The target is a translation elongation factor-like protein from Anaerolineaceae, possibly a single domain of it.

Target sequence: MEGKKVGEVVHYYDRISVAVIDVRGALKIGDTVHFLGHGSDFQQSISSMQIENEPILQANLGDMIALKTIKPVKRGTTLYVITD

Starting nanobody, numbered sequentially along the chain: QVQLVESGGGLVQAGGSLRLACIASGRTLSSYGMAWFRQAPGKEREFVAAITARRRNTYYGESVKGRFTISRDNAKNTVYLQMNRLKPEDTAVYFCAAALYFPVDDPGDEGVDFWGQGTQVTVSS

This is the structural model for those sequences.
């Protein structure tokens, strides 16, 4: 599956299942994202996002966000938004 | 490369105050969250306080809330910890830390990119 690249994982907090994402393209609540690379290949919906520990509804280029994931991801894993 | 250098530690009587400073060099850390951690002998390093990069939101460990204040001066590439009403249990080595994100839900040290060498704070009864 292909989509538009929207970010890269820069760290993962495994105790709270949170990936820190350097955002390179638009993301919003309800988007389906594909985590790909470094052993990851899975999709999930975005149900929550935070910037500086505050909830947000969308993120844009240059934002550093926290995103809860259904599986662990490694630094360097790429995020794609799947459009359909 | 980045260096974080703490200062302001020392010996103080219970009820007293100290102000720690952490100066970063090698690069500007204005895009980083900054934090203080501490470690007493024989204990795990524990979170003390954090301040976010852009919004400057502050977060505190429960044992220091109301007594300590974290602040930052990005023009001086410096973060501070004002410590008031000090108690003997505050005795520890205090470390400055930088990370791209410090989660309030899990204020541990696993995401820290840069550490200082630490400064000793000793509170006598």
């Amino acid at each position: 599956m292909e989509g538009k690249k929207v970010g890269e994982v820069v760290h993962y907090y495994d105790r709270i299942s949170v990936a820190v994402i350097d955002v390179r393209g638009a993301l919003k609540i309800g988007d389906t994202v594909h985590f790909l690379g470094h052993g990851s290949d899975f999709q999930q919906s975005i149900s929550s996002m935070q910037i500086e520990n505050e909830p947000i509804l969308q993120a844009n280029l240059g934002d550093m966000i926290a995103l809860k994931t259904i599986k662990p991801v490694k630094r360097g894993t790429t995020l794609y938004v799947i459009t359909d | 490369q980045v260096q974080l250098v703490e200062s302001g530690g020392g010996l103080v009587q219970a009820g007293g105050s100290l102000r720690l400073a952490c100066i970063a060099s090698g690069r500007t850390l204005s895009s980083y969250g900054m934090a203080w951690f501490r470690q007493a002998p024989g204990k795990e390093r524990e979170f003390v306080a954090a301040i976010t990069a852009r919004r400057r939101n502050t977060y505190y460990g429960e044992s220091v809330k109301g007594r300590f204040t974290i602040s930052r001066d990005n023009a001086k590439n410096t973060v501070y910890l004002q410590m008031n009403r000090l108690k003997p249990e505050d005795t520890a080595v205090y470390f400055c830390a930088a990370a791209l994100y410090f989660p309030v839900d899990d204020p541990g040290d696993e995401g820290v990119d840069f550490w200082g060498q630490g400064t000793q704070v000793t509170v006598s009864s």

Every structure and outcome here is a computed prediction, and no binding has been measured.

## Design 1: P103F+D106W

Both substitutions lie in the binder's CDR3, where P103 rests against target Y13 and I16, and D106 touches I16 and forms a salt bridge with R15. The pair is predicted to weaken binding, and the starting sequence remains the working design. The model cannot place the variant reliably. Two bulky rings may crowd this patch, and tryptophan cannot replace the charge that pairs with R15.

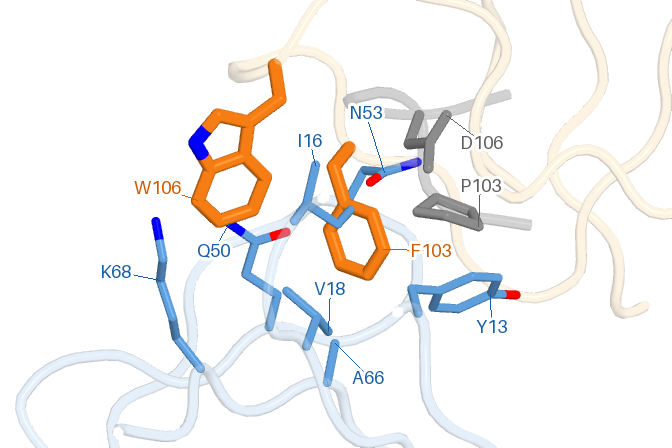
P103F+D106W near target Y13, I16 and N53, with old side chains in gray, new ones in orange and target residues in blue. Each close-up shows one of several predicted models, with close polar atoms joined by dashes; only those that persist from model to model count as bonds in the text.

## Design 2: P103S+E110D

Binder P103 touches target Y13 and I16, while E110, also in CDR3, lies against Y13 and near the like-charged D14. This design is a poorer predicted binder and is dropped. Its position on the target is uncertain. Serine may give up both the nonpolar surface and the backbone rigidity of proline, although the two substitutions are not separated here.

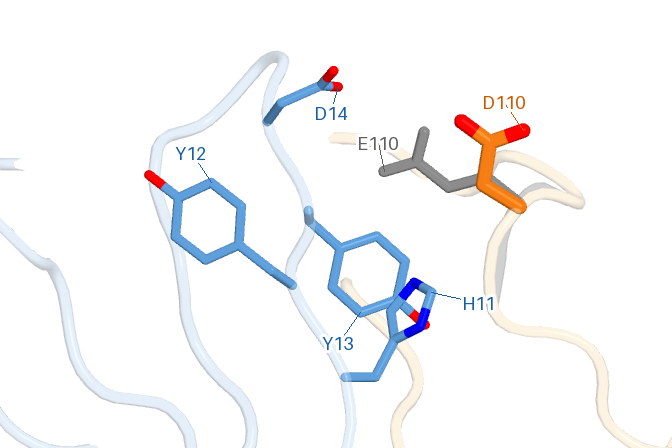
E110D laid onto the earlier design's pose, beside target H11, Y12, Y13 and D14.

## Design 3: N57S

N57, in the binder's CDR2, only brushes target E52 and E54. Serine here is expected to hurt, so asparagine stays. No dependable binding geometry emerges, and such faint original contacts do little to explain why. The longer amide may reach the glutamates more easily or help shape the loop.

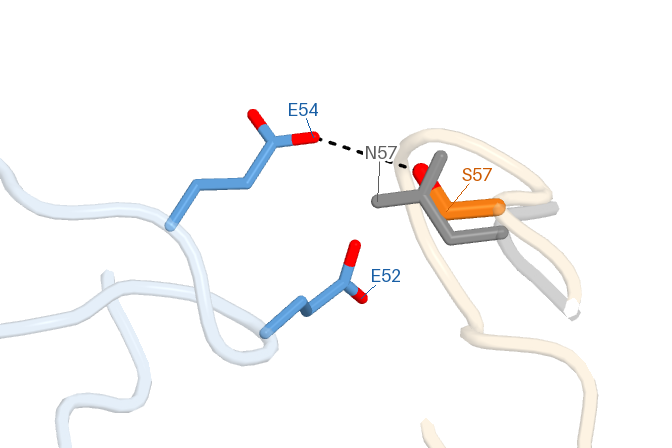
N57S near target E52 and E54.

## Design 4: R54K+V104K

Binder R54, in CDR2, makes a backbone hydrogen bond to target E52. V104, in CDR3, makes one to target N53 and also leans against it. The variant is predicted to bind better and becomes the working design. Both lysines keep these contacts, while binder R55 loses its packing against target E54. The contacts offer no clear explanation, though added positive charge may suit the acidic loop around N53.

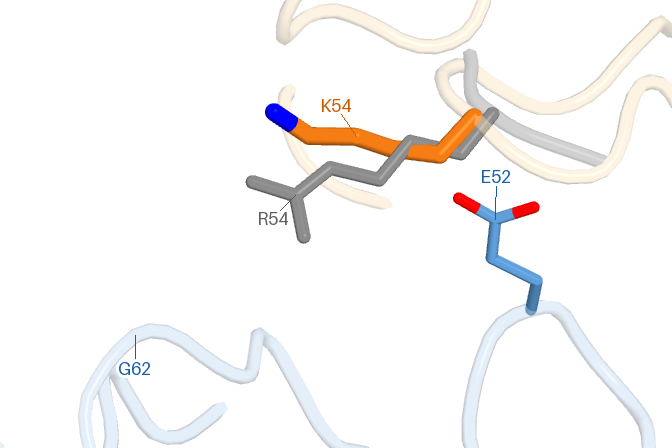
R54K with target E52 and G62.

## Design 5: Y101S+D105S

Binder Y101, in CDR3, nestles among target V20, E52, N53 and A66. Its backbone hydrogen-bonds to Y13, and it also bonds to the backbone of N53. Binder D105 touches target I16. The two serines are predicted to be highly damaging and are discarded. The complex can no longer be modelled with confidence. Loss of the large ring is the likelier cause, since serine could fill little of that space.

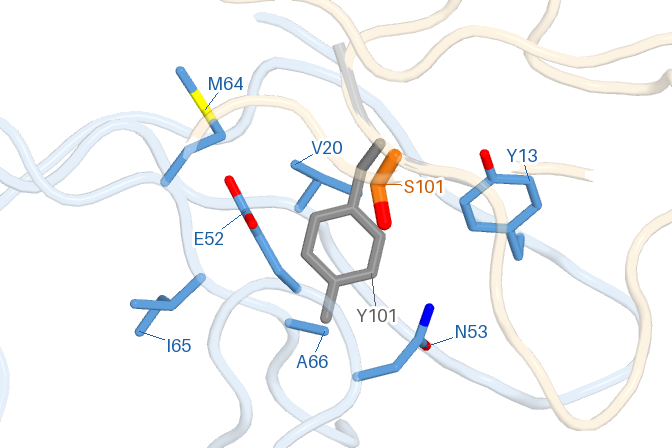
Y101S among target Y13, V20, E52, N53, M64 and A66.

## Design 6: Y59V+D106R

Y59, in the binder's CDR2, lies against target N53, and binder D106 against target R15 and I16. These substitutions are predicted to weaken binding, leaving Design 4 in place. The model finds no convincing arrangement. Arginine at 106 would put a positive charge beside R15, and valine may be too short to reach N53.

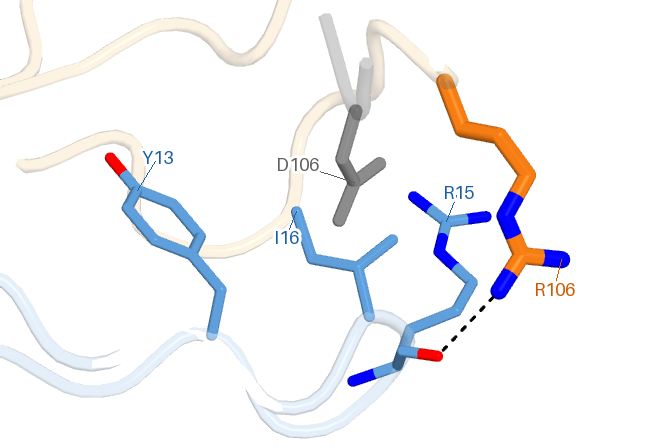
D106R beside target Y13, R15 and I16.

## Design 7: E110D+D113E

In the binder's CDR3, E110 contacts target Y13 and D113 grazes target R75. Exchanging the two acids is expected to help, and both substitutions are carried forward. D110 keeps the Y13 contact and adds a hydrogen bond to target H11, whereas E113 has no persistent partner. The shorter acid may fit better beside H11. E110D also appeared in Design 2, which suggests that P103S was the liability there.

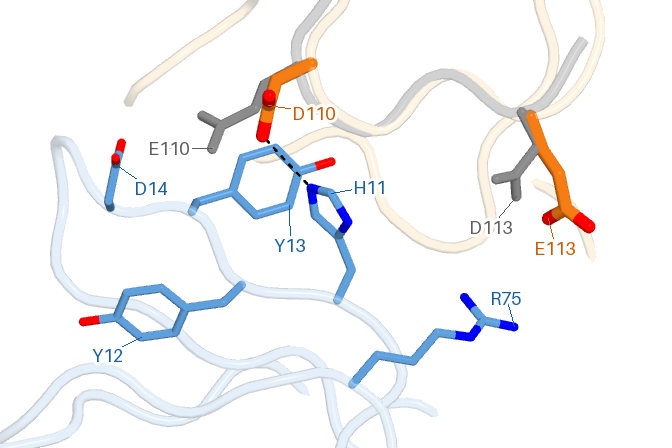
E110D+D113E with target H11, Y13, D14 and R75.

## Design 8: S31R+R56Q

Binder S31, in CDR1, makes no lasting contact with the target, and R56, in CDR2, only skims target E52. The result is a better predicted binder and the new working design. R31 forms a salt bridge with target D22, Q56 stays marginal, and binder E113 now pairs with target R75. Arginine's reach to a previously unused acid is a plausible reason, although it is not tested alone.

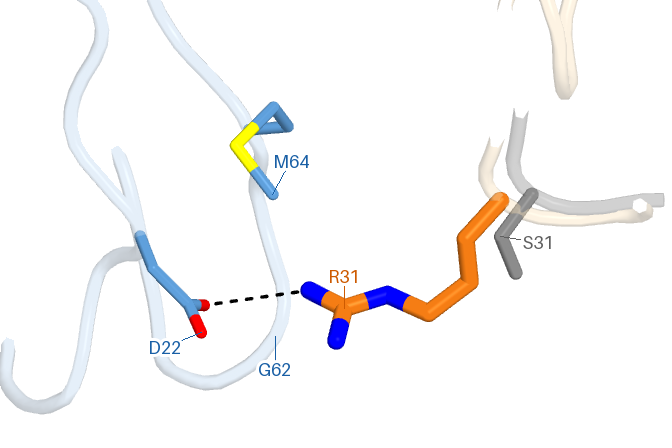
S31R near target D22, G62 and M64.

## Design 9: Y59E+L100M

Binder Y59 touches target N53 and hydrogen-bonds to the backbone of E52, while L100, in CDR3, covers target V10 and M64. The pair is predicted to be tolerated, with no clear gain, and is not adopted. M100 covers the same nonpolar patch, E59 loses steady contact, and binder E113 loses its salt bridge to target R75. Methionine appears a reasonable stand-in for leucine, and the Y59 contacts may be dispensable.

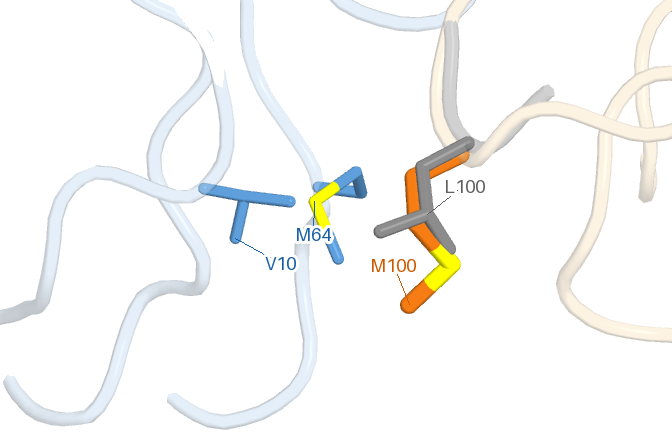
L100M against target V10 and M64.

## Design 10: T52N+P103V

Binder T52, in CDR2, touches and hydrogen-bonds to target E52, and binder P103 sits against target Y13 and I16. This variant is predicted to bind much worse and is rejected. V103 keeps proline's partners, but N52 loses the hydrogen bond. Binder R55 and N57 lose their bonds to target E54, and D106 its packing against target R15. New contacts, including a salt bridge from binder K54 to target D63, apparently do not compensate. Either substitution could be shifting the loops.

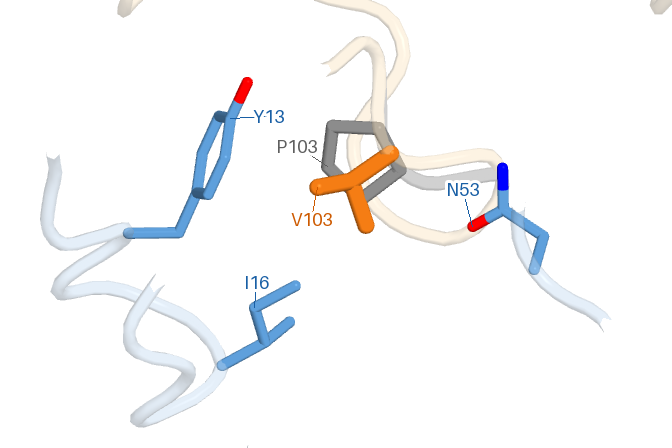
P103V with target Y13, I16 and N53.

## Design 11: Y101F+P103L

Binder Y101 contacts target V20, E52, N53, I65 and A66 and hydrogen-bonds to the N53 backbone. P103 touches target Y13 and I16. A large weakening of binding is predicted, so Design 8 stands. F101 keeps most of the packing but loses I65 and, lacking a hydroxyl, the bond to N53. L103 retains proline's partners, yet binder D105 slips off target I16 and D106 off R15. The missing hydroxyl, a looser CDR3 or both may be responsible.

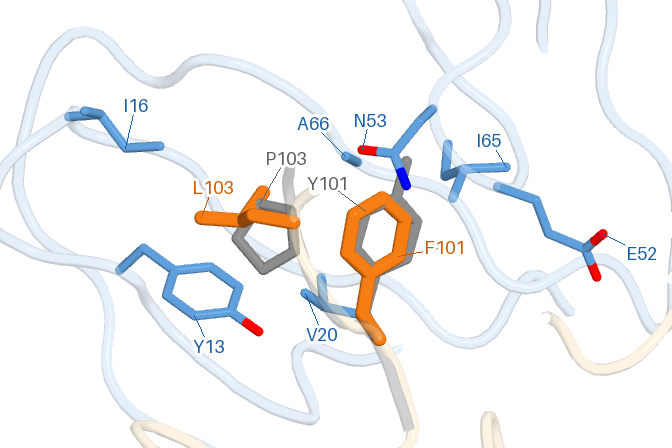
Y101F+P103L among target Y13, I16, V20, E52, N53 and A66.

## Design 12: Y59W+G111P

Binder Y59 engages target N53 and the E52 backbone, while G111, in CDR3, barely reaches target H11 and Y13. Together the substitutions are expected to hurt badly, and neither is kept. P111 presses against H11 and Y13, but W59 only brushes N53. Binder Y101 gains a hydrogen bond to N53 while losing its packing against target E52 and I65. Proline may forbid a backbone shape that glycine allows, or tryptophan may be too bulky.

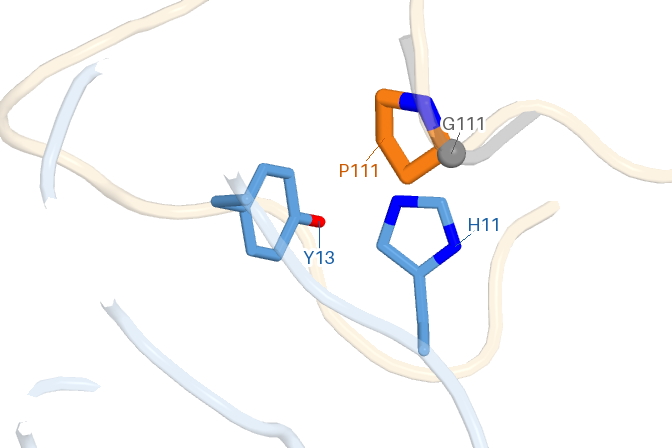
G111P beside target H11 and Y13.

## Design 13: A99M

A99, near the start of the binder's CDR3, has no stable contact with the target. Methionine here is predicted to be advantageous and joins the working design. M99 itself only grazes target Y13. Elsewhere, binder A53 gains a backbone hydrogen bond to target E52, Y59 bonds to N53, and Y101 reaches I51, while D105 leaves I16. The benefit is probably indirect, with the longer side chain supporting the loops.

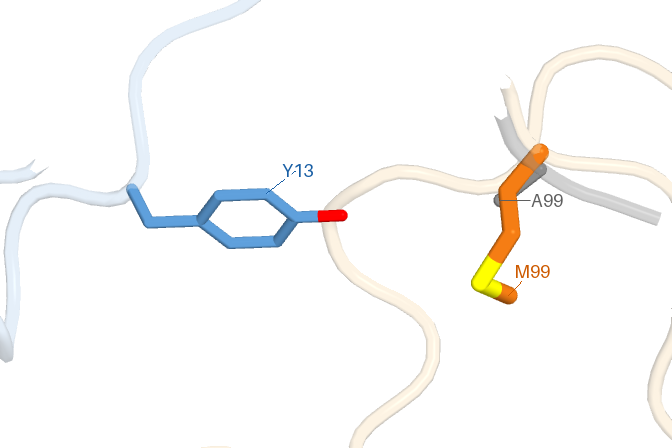
A99M near target Y13.

## Design 14: L100Y+E113Q

Binder L100 lies over target V10 and M64, and E113 forms a salt bridge with target R75. Predicted binding is essentially unchanged, so Design 13 is retained. Y100 covers the same patch, and Q113 holds R75 through a hydrogen bond. Binder R31 gains a bond to the backbone of target G62, while Y101 loses M64. The patch seems to accept an aromatic ring, though a gain from one substitution could mask a loss from the other.

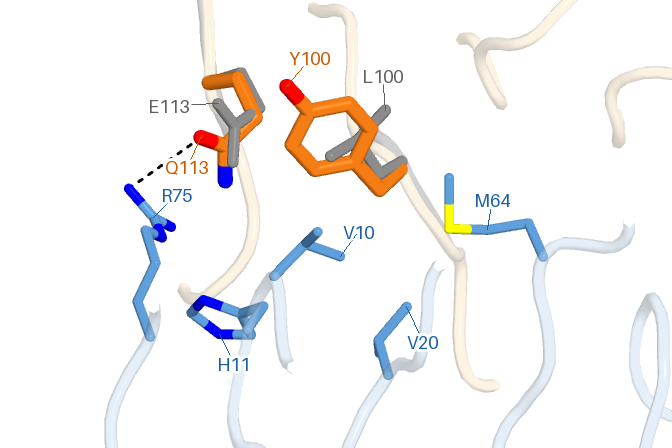
L100Y+E113Q with target V10, H11, V20, M64 and R75.

## Design 15: P107T

P107, in the binder's CDR3, makes no sustained contact with the target. Threonine is expected to make little difference and is not carried forward. It also stays clear of the target, which suggests that the loop does not depend on this proline for its shape.

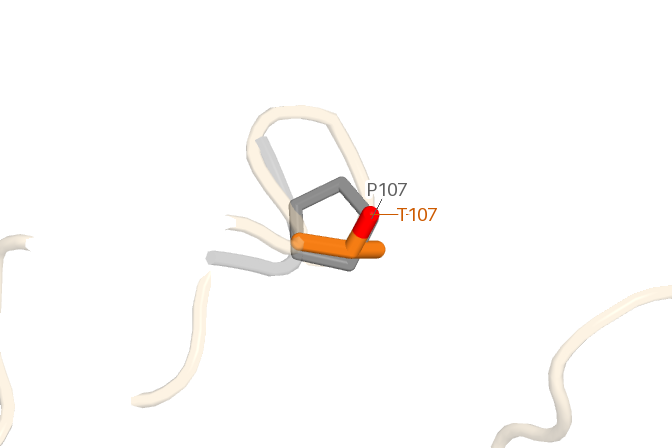
P107T, with no target residue close enough to be drawn.

## Design 16: M99L+G111T

Binder M99 just reaches target Y13, and G111 lightly touches target H11 and Y13. This design is a far poorer predicted binder and is set aside. Its placement is too uncertain for contacts to be read. Branched leucine may not fit where methionine does. Alternatively, as Design 12 also suggests, position 111 may need glycine's small size and flexibility.

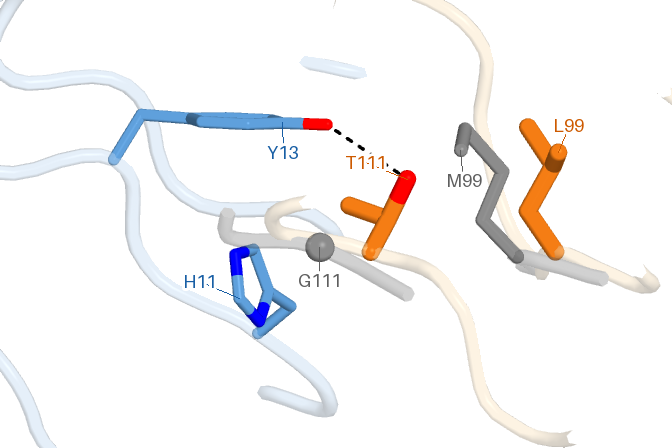
M99L+G111T near target H11 and Y13.

## Design 17: Y101N+D106L

Binder Y101 now contacts target V20, I51, E52, M64, I65 and A66, with hydrogen bonds to Y13 and the backbone of E52 and N53. D106 touches target I16 and pairs with R15. The substitutions are predicted to be severely damaging, and the working design is unchanged. No trustworthy complex is obtained. Asparagine probably leaves the largely nonpolar pocket underfilled, and leucine cannot form the salt bridge.

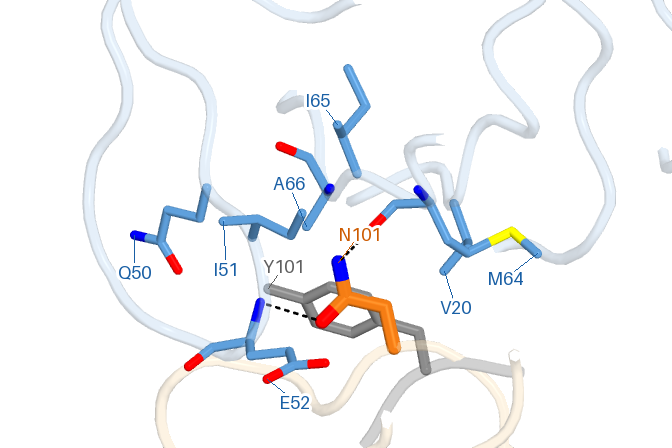
Y101N among target V20, I51, E52, M64, I65 and A66.

## Design 18: Y101W+P103V

Binder Y101 occupies the same target pocket, and P103 rests on target Y13. The variant is predicted to bind far worse and is not kept. The model fails to settle on a binding mode. Tryptophan is larger than tyrosine and lacks its hydroxyl, so it may fit poorly. However, P103V also appeared in Design 10 and could account for the loss.

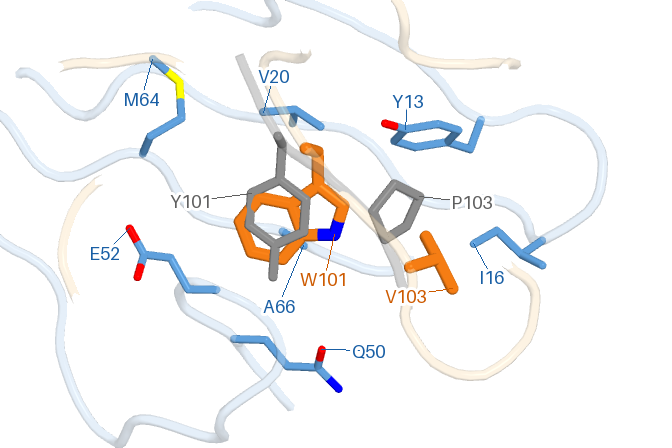
Y101W+P103V near target Y13, I16, V20, E52, M64 and A66.

## Design 19: G33S+L100Y

Binder G33, in CDR1, has no regular target contact, and L100 covers target V10 and M64. The pair is predicted to strengthen binding and becomes the working design. S33 stays off the target, Y100 keeps leucine's partners, and binder Y101 loses contact with M64. These contacts do not explain the gain. Serine may steady CDR1 or tyrosine may cover the patch better, but Design 14 paired L100Y with another substitution, so neither can be credited.

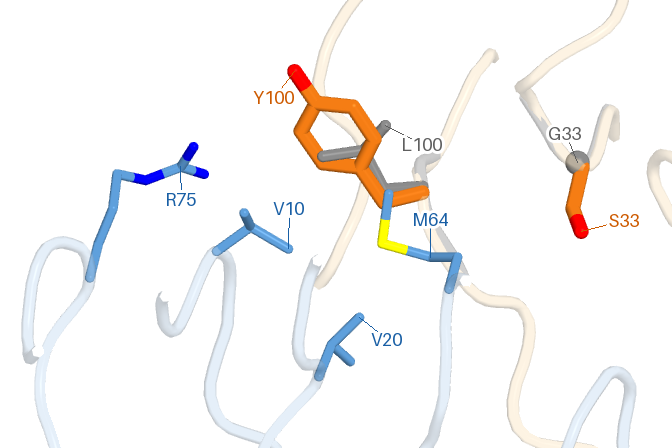
G33S+L100Y with target V10, V20, M64 and R75.

## What the predictions favor

Design 19 is the best overall, with a confidently modelled interface and far better predicted binding than the start. It carries S31R+G33S+R54K+R56Q+A99M+L100Y+V104K+E110D+D113E.

Final sequence: QVQLVESGGGLVQAGGSLRLACIASGRTLSRYSMAWFRQAPGKEREFVAAITAKRQNTYYGESVKGRFTISRDNAKNTVYLQMNRLKPEDTAVYFCAAMYYFPKDDPGDDGVEFWGQGTQVTVSS

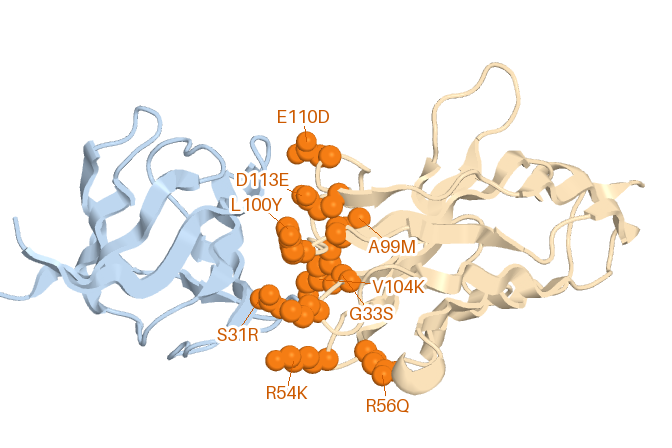
The final complex, with the target in pale blue, the binder in pale orange and side chains that differ from the start as orange spheres.

The predictions favor tyrosine at binder position 101, where a ring fills the pocket around target V20, I51, I65 and A66 and a hydroxyl can reach the N53 backbone. Next to it, target V10 and M64 accept leucine, methionine or tyrosine at 100. Proline at 103 suits target Y13 and I16, and methionine at 99 appears to support the interface indirectly.

The target's E52–E54 loop calls for hydrogen bonds, supplied by binder T52, N57 and Y59 and by the backbone of residues 53–55, 102 and 104. Around this core, the favored designs match charges: binder R31 with target D22, R55 with E54, D106 with R15, and E113 with R75. Aspartate at 110 keeps contact with target Y13.

The predictions argue against shortening N57 to serine and against replacing Y101, P103, D106 or G111. Every design that changed one of those four is predicted to bind worse, although each carried a second substitution, so their individual importance remains an inference.